A valine flanked by a proline and an arginine marks the start of a short strand on the target, an IclR family acetate operon transcriptional repressor from Actinomycetes. A 67-residue minibinder was modelled against this strand and the loops around it. All structures and outcomes described here come from a structural model, so they are plausible predictions that no experiment has checked.

Target sequence: MQQTVVTALRVLDEVAKHQPAGVSDLAARMDMSKSTMQRTLRALEAAGWIRPAGGRNDGWVLTAKPIDLSRYVAADTGLRRHTRSAMAALRDETGESVHLAVREGTEVVVVEVEESSSPVRIYWPAGTRSACHASANGKAILSRLPPDEVDDLLTDDLPGFTPLTITARAALLDELSLVRERGFAVAEGELRDDIASVASPILGKAGAPLGSISVFLPRHRLADGDVDRLGRATRIAATTITESLRA

Starting binder: SGIEIQIMYDPNGEDVDKVWAEDGSRLTDDQVRAALNEVFGPRYYRLIYDEAENATFAYPITEEEAQ

The predicted pose of the binder on its target:
């Protein structure tokens, strides 16, 4: 593995999180000499990823280059192109935030967001990662994977985040069977006790899960019957997207 | 009604929520409490405003602690 390249990408990540990012602060955060950090930053600048913020003693900021790359996320499946209108429609119907997520290993990553129409919102942007077993998006995707692949992903004990998190492999497998049968997943208080979500898998031509669409809301706002209502709406949106991909 | 409010879970913290207005205005403690209670239901918080971030950090406390 080429350590210099790995280090440069880690520096880029730190610039993004702390911009405008100063050389001394970055060097301290990453346990690097200032001279090594300076050379790394100059290389990232030469590659077009960062620029000086301008003005004072002056940190570094991202250029627009990451925006260019973001357009290609999930481009191999066309997933993001086929989901935009269905996500907006689901958000308009429910009034709640709608996410498109993809799986990377044992996590799901939000790749598109239609924010809630509520003026008070939980900040959950694109790039947010969650454990598959504790999220509706993750459980929806896992429910459509081959059982052998699910077995390879899961440990016998799964991390607990709340008292409601499913931490036993066997219990999760039972949950995934119900998700597959019903067509949508529910996570009520499983990642944080105060949030809930409902998700349905989006399928490719061979029935493989490409991602999931979900409704994300404060748990406090769920009333009796809402889980079934949101589940049905989310399943219909996922089916619409799946059909669009297969045309 | 007119101010868009964001609530973020603190990834370093425990039960700390970070609350701010999208337009950059400073929220009062009453606005922060109302926003948190709208989203999470009735709870008590110790609130600490951070000038550098222009945001309020909210730490859940018990009713007894709030007295």
């Amino acid at each position: 593995m080429q350590q210099t390249v790995v280090t440069a990408l880690r520096v880029l990540d730190e610039v993004a999180k702390h911009q405008p990012a100063g050389v001394s602060d970055l060097a301290a955060r990453m346990d690097m000499s200032k001279s090594t950090m300076q050379r790394t930053l100059r290389a990232l600048e030469a590659a077009g990823w960062i620029r000086p913020a301008g003005g004072r003693n002056d940190g570094w900021v991202l250029t627009a280059k990451p925006i260019d790359l973001s357009r290609y996320v999930a481009a191999d499946t066309g997933l993001r192109r086929h989901t935009r209108s269905a996500m907006a429609a689901l958000r308009d119907e429910t009034g709640e935030s709608v996410h498109l997520a993809v799986r990377e290993g044992t996590e799901v990553v939000v790749v598109e967001v239609e924010e809630s129409s509520s003026p008070v919102r939980i900040y959950w942007p694109a790039g947010t990662r969650s454990a598959c077993h504790a999220s509706a998006n993750g459980k929806a995707i896992l429910s459509r994977l081959p059982p052998d692949e699910v077995d390879d992903l899961l440990t016998d004990d799964l991390p607990g985040f709340t008292p409601l998190t499913i931490t036993a492999r066997a219990a999760l497998l039972d949950e995934l069977s119900l998700v597959r049968e019903r067509g949508f997943a529910v996570a009520e208080g499983e990642l944080r006790d105060d949030i809930a979500s409902v998700a349905s898998p989006i399928l490719g031509k061979a029935g493989a899960p490409l991602g999931s669409i979900s409704v994300f809301l404060p748990r406090h706002r769920l009333a009796d019957g809402d889980v079934d209502r949101l589940g049905r709406a989310t399943r219909i949106a996922a089916t619409t997207i799946t059909e669009s991909l297969r045309a | 009604s007119g101010i868009e409010i964001q609530i973020m879970y603190d990834p370093n913290g425990e039960d700390v929520d970070k609350v701010w207005a999208e337009d950059g205005s400073r929220l009062t403690d009453d606005q922060v409490r109302a926003a948190l209670n709208e989203v999470f239901g009735p709870r008590y918080y110790r609130l600490i405003y951070d000038e550098a971030e222009n945001a309020t950090f909210a730490y859940p406390i018990t009713e007894e602690e709030a007295q």

The valine was V120. In the starting model, the binder's first strand ran alongside it, with I5 making backbone hydrogen bonds to the target's P119 and R121, and I7 to R121 and Y123. Both isoleucines touched V120, as did A35, E38 and V39 of the binder's helix. Around this center, the binder's E4 and E22 formed salt bridges with the target's R121, D17 with R192, and R43 with D194. Each trial was compared with the current lead, initially this design.

## Trial 1: E14D

E14D left the ranking about where it was. Position 14, on the binder's second strand, had no lasting contact with the target as either glutamate or aspartate. The change kept the charge and shortened a side chain that the interface did not appear to use. It was not kept.

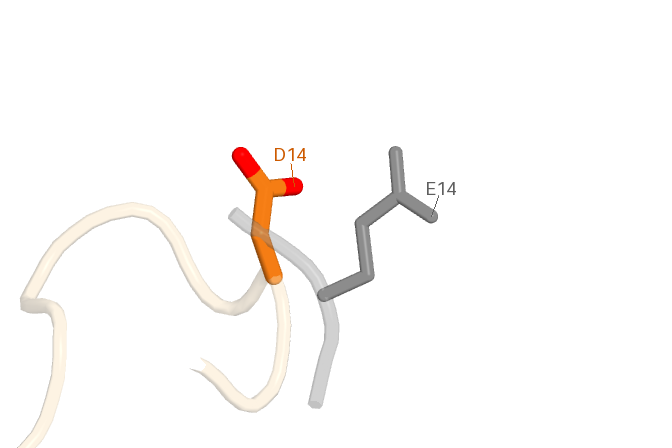
E14D in the close-up colors of gray for the old side chain, orange for the new and blue for target residues, though none is near enough to be drawn here. Only one of the repeated predictions is pictured each time, with dashes for its possible hydrogen bonds; some don't hold up in repeat predictions, and the text doesn't count them.

## Trial 2: N37I

The calculation was indifferent to N37I. The asparagine, on the binder's helix, only grazed the target's H220, and isoleucine did the same. A hydrophobic side chain usually helps when it can be buried, and this one apparently found too little surface to cover. N37 stayed.

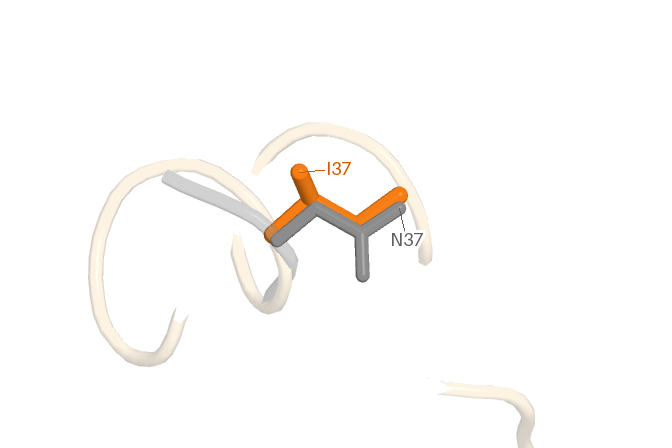
N37I, with no target residue close enough to show.

## Trial 3: I5W

With I5W, the modelled interaction became far weaker. The binder's I5 had rested against V120 while its backbone bonded to P119 and R121. Tryptophan lost these contacts and lay against R121 instead. Its large ring system probably could not fit where the compact isoleucine had sat without disturbing the pairing of the strands. The change was rejected.

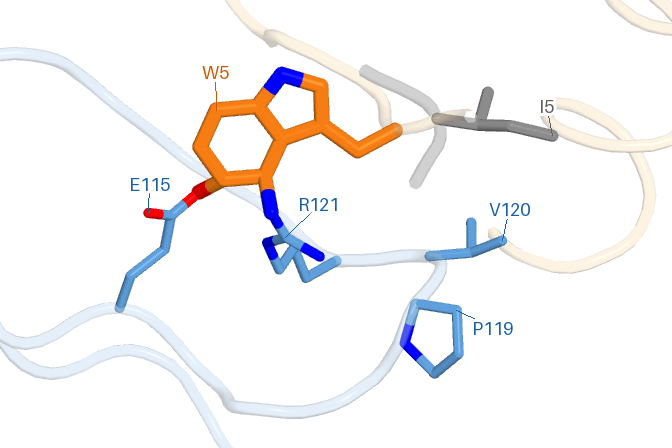
I5W beside the target's E115, P119, V120 and R121.

## Trial 4: R43Y

R43Y ranked lower than the current lead. From a binder loop, R43 had lain against the target's D194 and formed a salt bridge with it, whereas tyrosine made no sustained contact. The likely cost was the loss of a long, positively charged side chain opposite the carboxylate, and the arginine was retained.

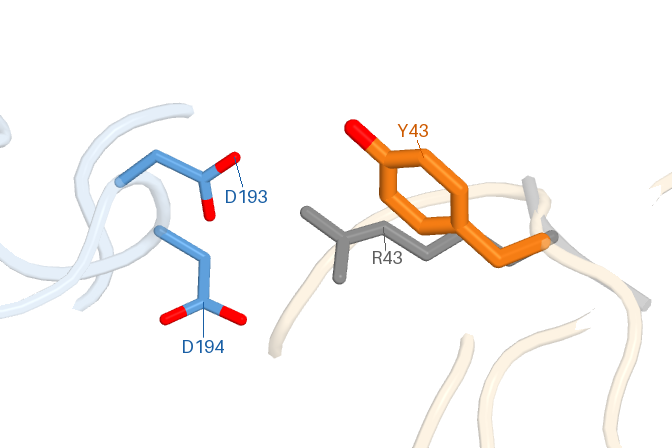
R43Y near the target's D193 and D194.

## Trial 5: E4D

E4D had no clear predicted effect. On the binder's first strand, glutamate had touched P119 and formed a salt bridge with R121. Aspartate preserved the bridge but touched Y123 in place of P119. Either acid seemed able to serve the target's arginine, and the current lead kept E4.

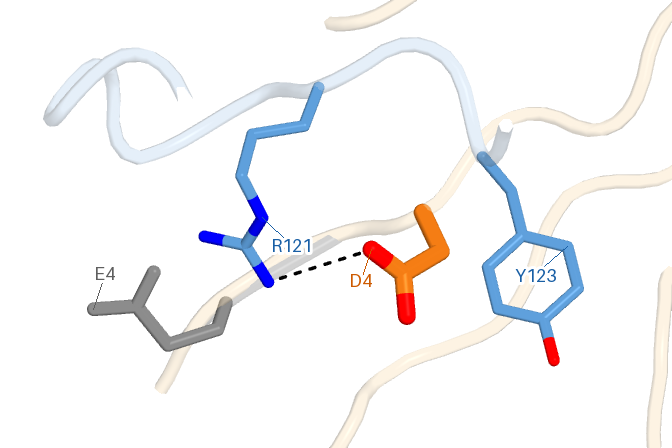
E4D with the target's R121 and Y123, the old binder superimposed on the new pose.

## Trial 6: N37D

N37D ranked level with the current lead. Aspartate gave up the faint contact with H220, while elsewhere the binder's I7 gained a contact with the target's I195. Amide, hydrocarbon and acid had now performed alike at position 37, which suggested that it contributed little. This change was also set aside.

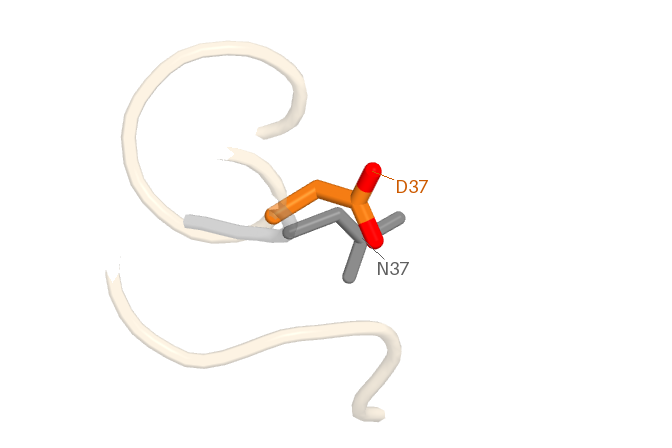
N37D, with no target residue within drawing distance.

## Trial 7: M8R

The ranking hardly moved with M8R, and the change was not adopted. Methionine on the first strand had leaned on the target's Y123, and arginine did too, presumably because both have long, flexible chains that can lie along an aromatic ring. The salt bridge from the binder's D17 to R192 disappeared in this model without an evident penalty.

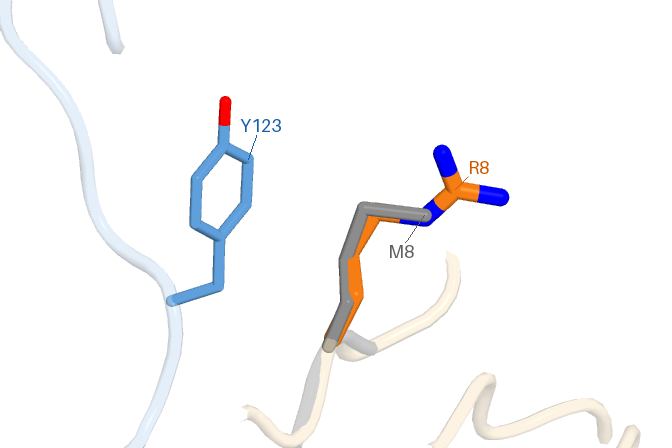
M8R next to the target's Y123.

## Trial 8: I5D

The calculation strongly disfavored I5D. Aspartate still made backbone hydrogen bonds, but to R121 and Y123 instead of P119 and R121, so the strand had slid along the target. The side chain no longer touched V120. Tryptophan had lost that contact too, and together the results suggested that position 5 needed a hydrophobic side chain of moderate size. I5 remained.

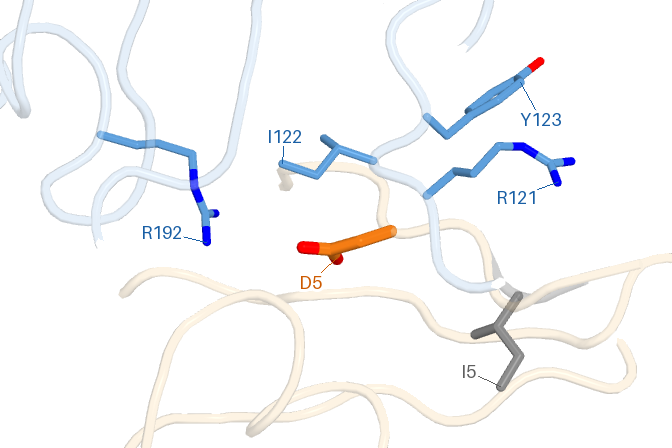
I5D with the target's R121, I122, Y123 and R192, the old binder overlaid on the new pose.

## Trial 9: E22A

The predicted effect of E22A was negative. The binder's E22 sat in a loop, where it formed a salt bridge with the target's R121 but also came close to the like charge of E115. Alanine reached neither. The attraction to R121 had apparently been worth more than the repulsion from E115 cost, and the glutamate was kept.

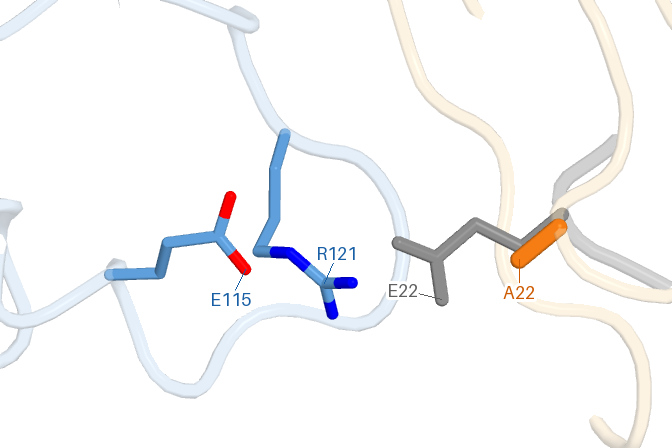
E22A near the target's E115 and R121.

## Trial 10: D17Y

D17Y ranked higher and became the current lead. On the binder's second strand, aspartate had formed a salt bridge with R192, while tyrosine made a hydrogen bond to D194. This target loop carries both charges, and a neutral hydrogen-bonding side chain may have suited it better than an acid. The gain came even though the binder's D15 now lay near the like charge of D194.

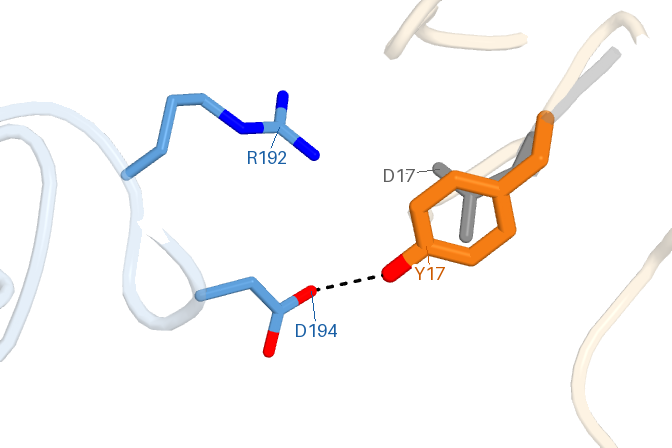
D17Y with the target's R192 and D194.

## Trial 11: Q6D

Q6D was neither favored nor disfavored against the new lead. Both glutamine and aspartate at this first-strand position touched the target's Y123, so that contact tolerated a shorter, charged side chain. The binder's F40 lost its contact with I122, with no apparent consequence. The change was not carried forward.

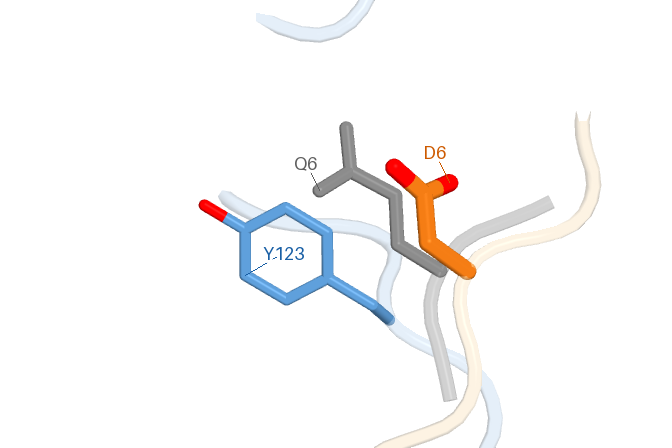
Q6D beside the target's Y123.

## Trial 12: R43V

The modelled interaction weakened with R43V. Valine, short and uncharged, could not replace the salt bridge to the target's D194 and made no persistent contact. A large aromatic and a small aliphatic residue had now both ranked below arginine, pointing to the lost charge pair as the common cause. R43 stayed in place.

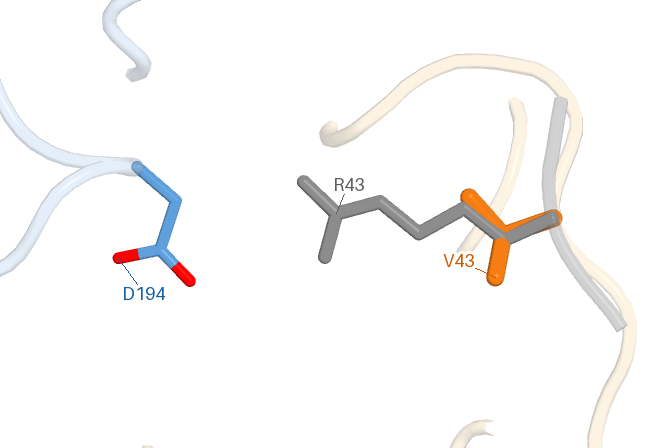
R43V opposite the target's D194.

## Trial 13: Y17R

The predicted effect of Y17R was positive, and the variant became the current lead. Arginine replaced tyrosine's hydrogen bond to D194 with a salt bridge, at the price of approaching the positive R192. The progression from acid to neutral residue to base suggested that complementing D194 mattered more here than complementing R192.

The binder's I3 also gained a contact with V120. In this lead, the first strand sat two residues along from its starting register, with I3 bonded to the backbone of P119 and R121, so the new salt bridge may not have been the whole explanation.

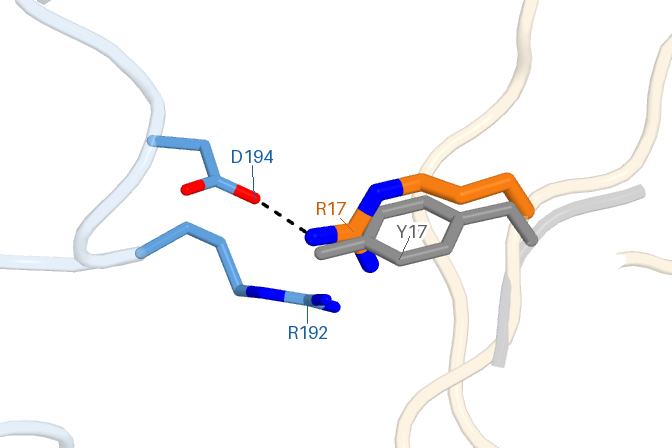
Y17R with the target's R192 and D194.

## Trial 14: Q6L

Q6L ranked about the same as the current lead, although the pose moved. Leucine kept the contact with Y123 and added one with R121. The binder's I3 lost its backbone bonds and its contact with V120, while I5 and I7 resumed their original strand pairing. The model thus seemed to accept either register, and Q6 was retained.

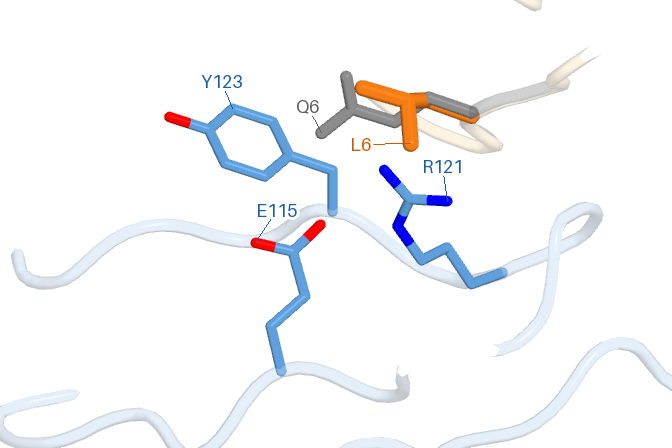
Q6L with the target's E115, R121 and Y123, the old binder placed over the new pose.

## Trial 15: P11E

The predicted effect of P11E was negligible. Neither proline nor glutamate in this binder loop held a contact with the target, so the added charge had no partner. The binder's D15 was no longer close to D194, but relieving that possible repulsion brought no clear benefit. The proline stayed.

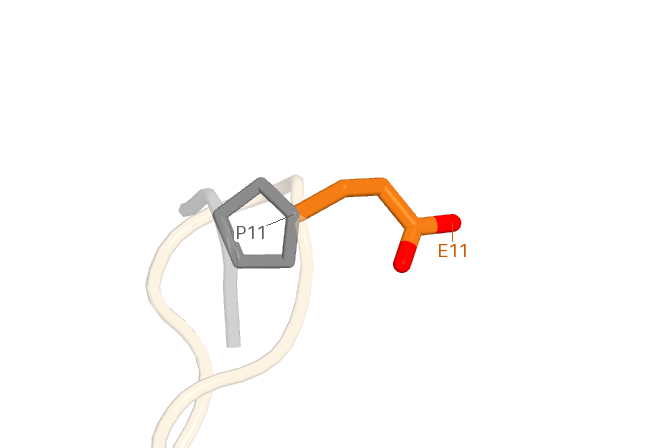
P11E, with no target residue nearby to draw.

## Trial 16: E38A

E38A ranked worse and was discarded. The binder's E38 had reached from the helix to lie against V120, whereas alanine only brushed the target's H220 and R221. Glutamate has a hydrocarbon stem beneath its charged tip, and that stem probably helped cover the valine in a way that a lone methyl group could not.

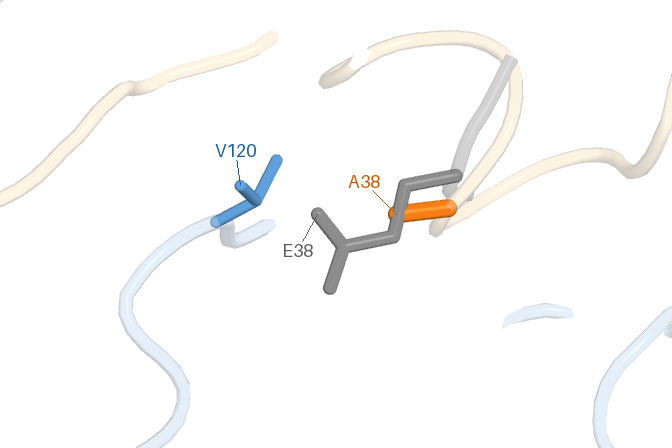
E38A beside the target's V120.

## Trial 17: I7E

I7E ranked far lower than the current lead. In the shifted register, the binder's I7 lay against I122 and R192. Glutamate formed a salt bridge with R192, but lost I122 and brought its charge close to D194. The binder's F40 also lost I122, while D15 and R17 were no longer near their like-charged neighbors. The new bridge probably could not repay the loss of hydrophobic cover on I122 and the added repulsion. I7 was kept.

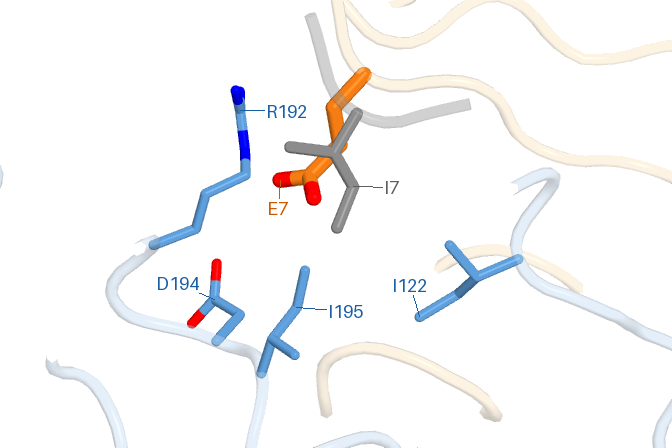
I7E among the target's I122, R192, D194 and I195.

## Trial 18: Y9F

Y9F left the modelled interaction essentially unchanged. Tyrosine and phenylalanine on the first strand both rested against the target's R192, suggesting that the ring made the contact and the hydroxyl added little. The current lead kept Y9.

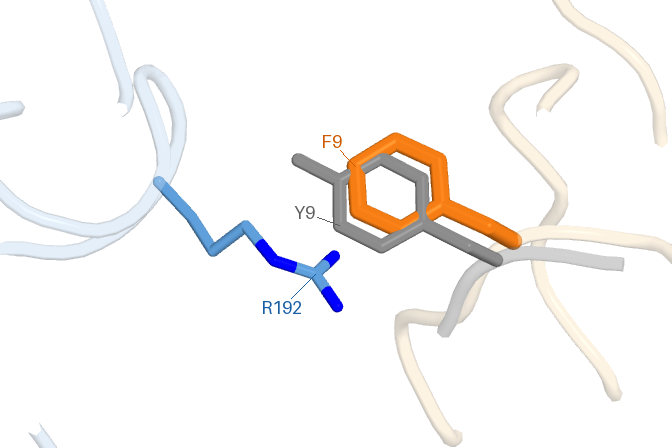
Y9F against the target's R192.

## The final design

The best design overall came from trial 13. It differed from the start only by D17R, reached by way of tyrosine. It ranked better than the starting binder, and its interface was predicted with confidence.

Final binder: SGIEIQIMYDPNGEDVRKVWAEDGSRLTDDQVRAALNEVFGPRYYRLIYDEAENATFAYPITEEEAQ

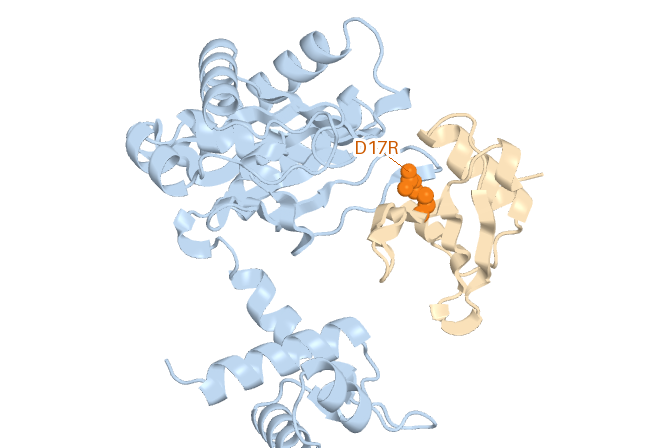
The final complex, with the target in pale blue, the binder in pale orange and the side chain that differs from the start as orange spheres.

## What the target wants from a binder

The predictions favored a binder strand paired with the target's backbone from P119 to Y123, with hydrophobic cover over V120 and I122. In the final model, I3 and I5 made the backbone bonds and joined A35, E38 and V39 around V120, while I7, V39 and F40 covered I122. Isoleucine was favored at positions 5 and 7, and the longer glutamate over alanine at 38. Positions 3, 35, 39 and 40 were never varied, so their roles rested on contacts alone.

Around this center, the calculation favored an acid at binder position 22 for R121, and arginines at 17 and 43 for D194, even where a like charge lay nearby. Either acid served at position 4, and either tyrosine or phenylalanine at 9. Positions 6, 8, 11, 14 and 37 tolerated the changes tried but gained nothing from them.

The largest predicted penalties came from an acid at position 5 or 7 and a bulky ring at 5. A design following these predictions would avoid those changes, would keep its charged partners for R121 and D194, and would not trade hydrophobic contact at the center for an extra salt bridge.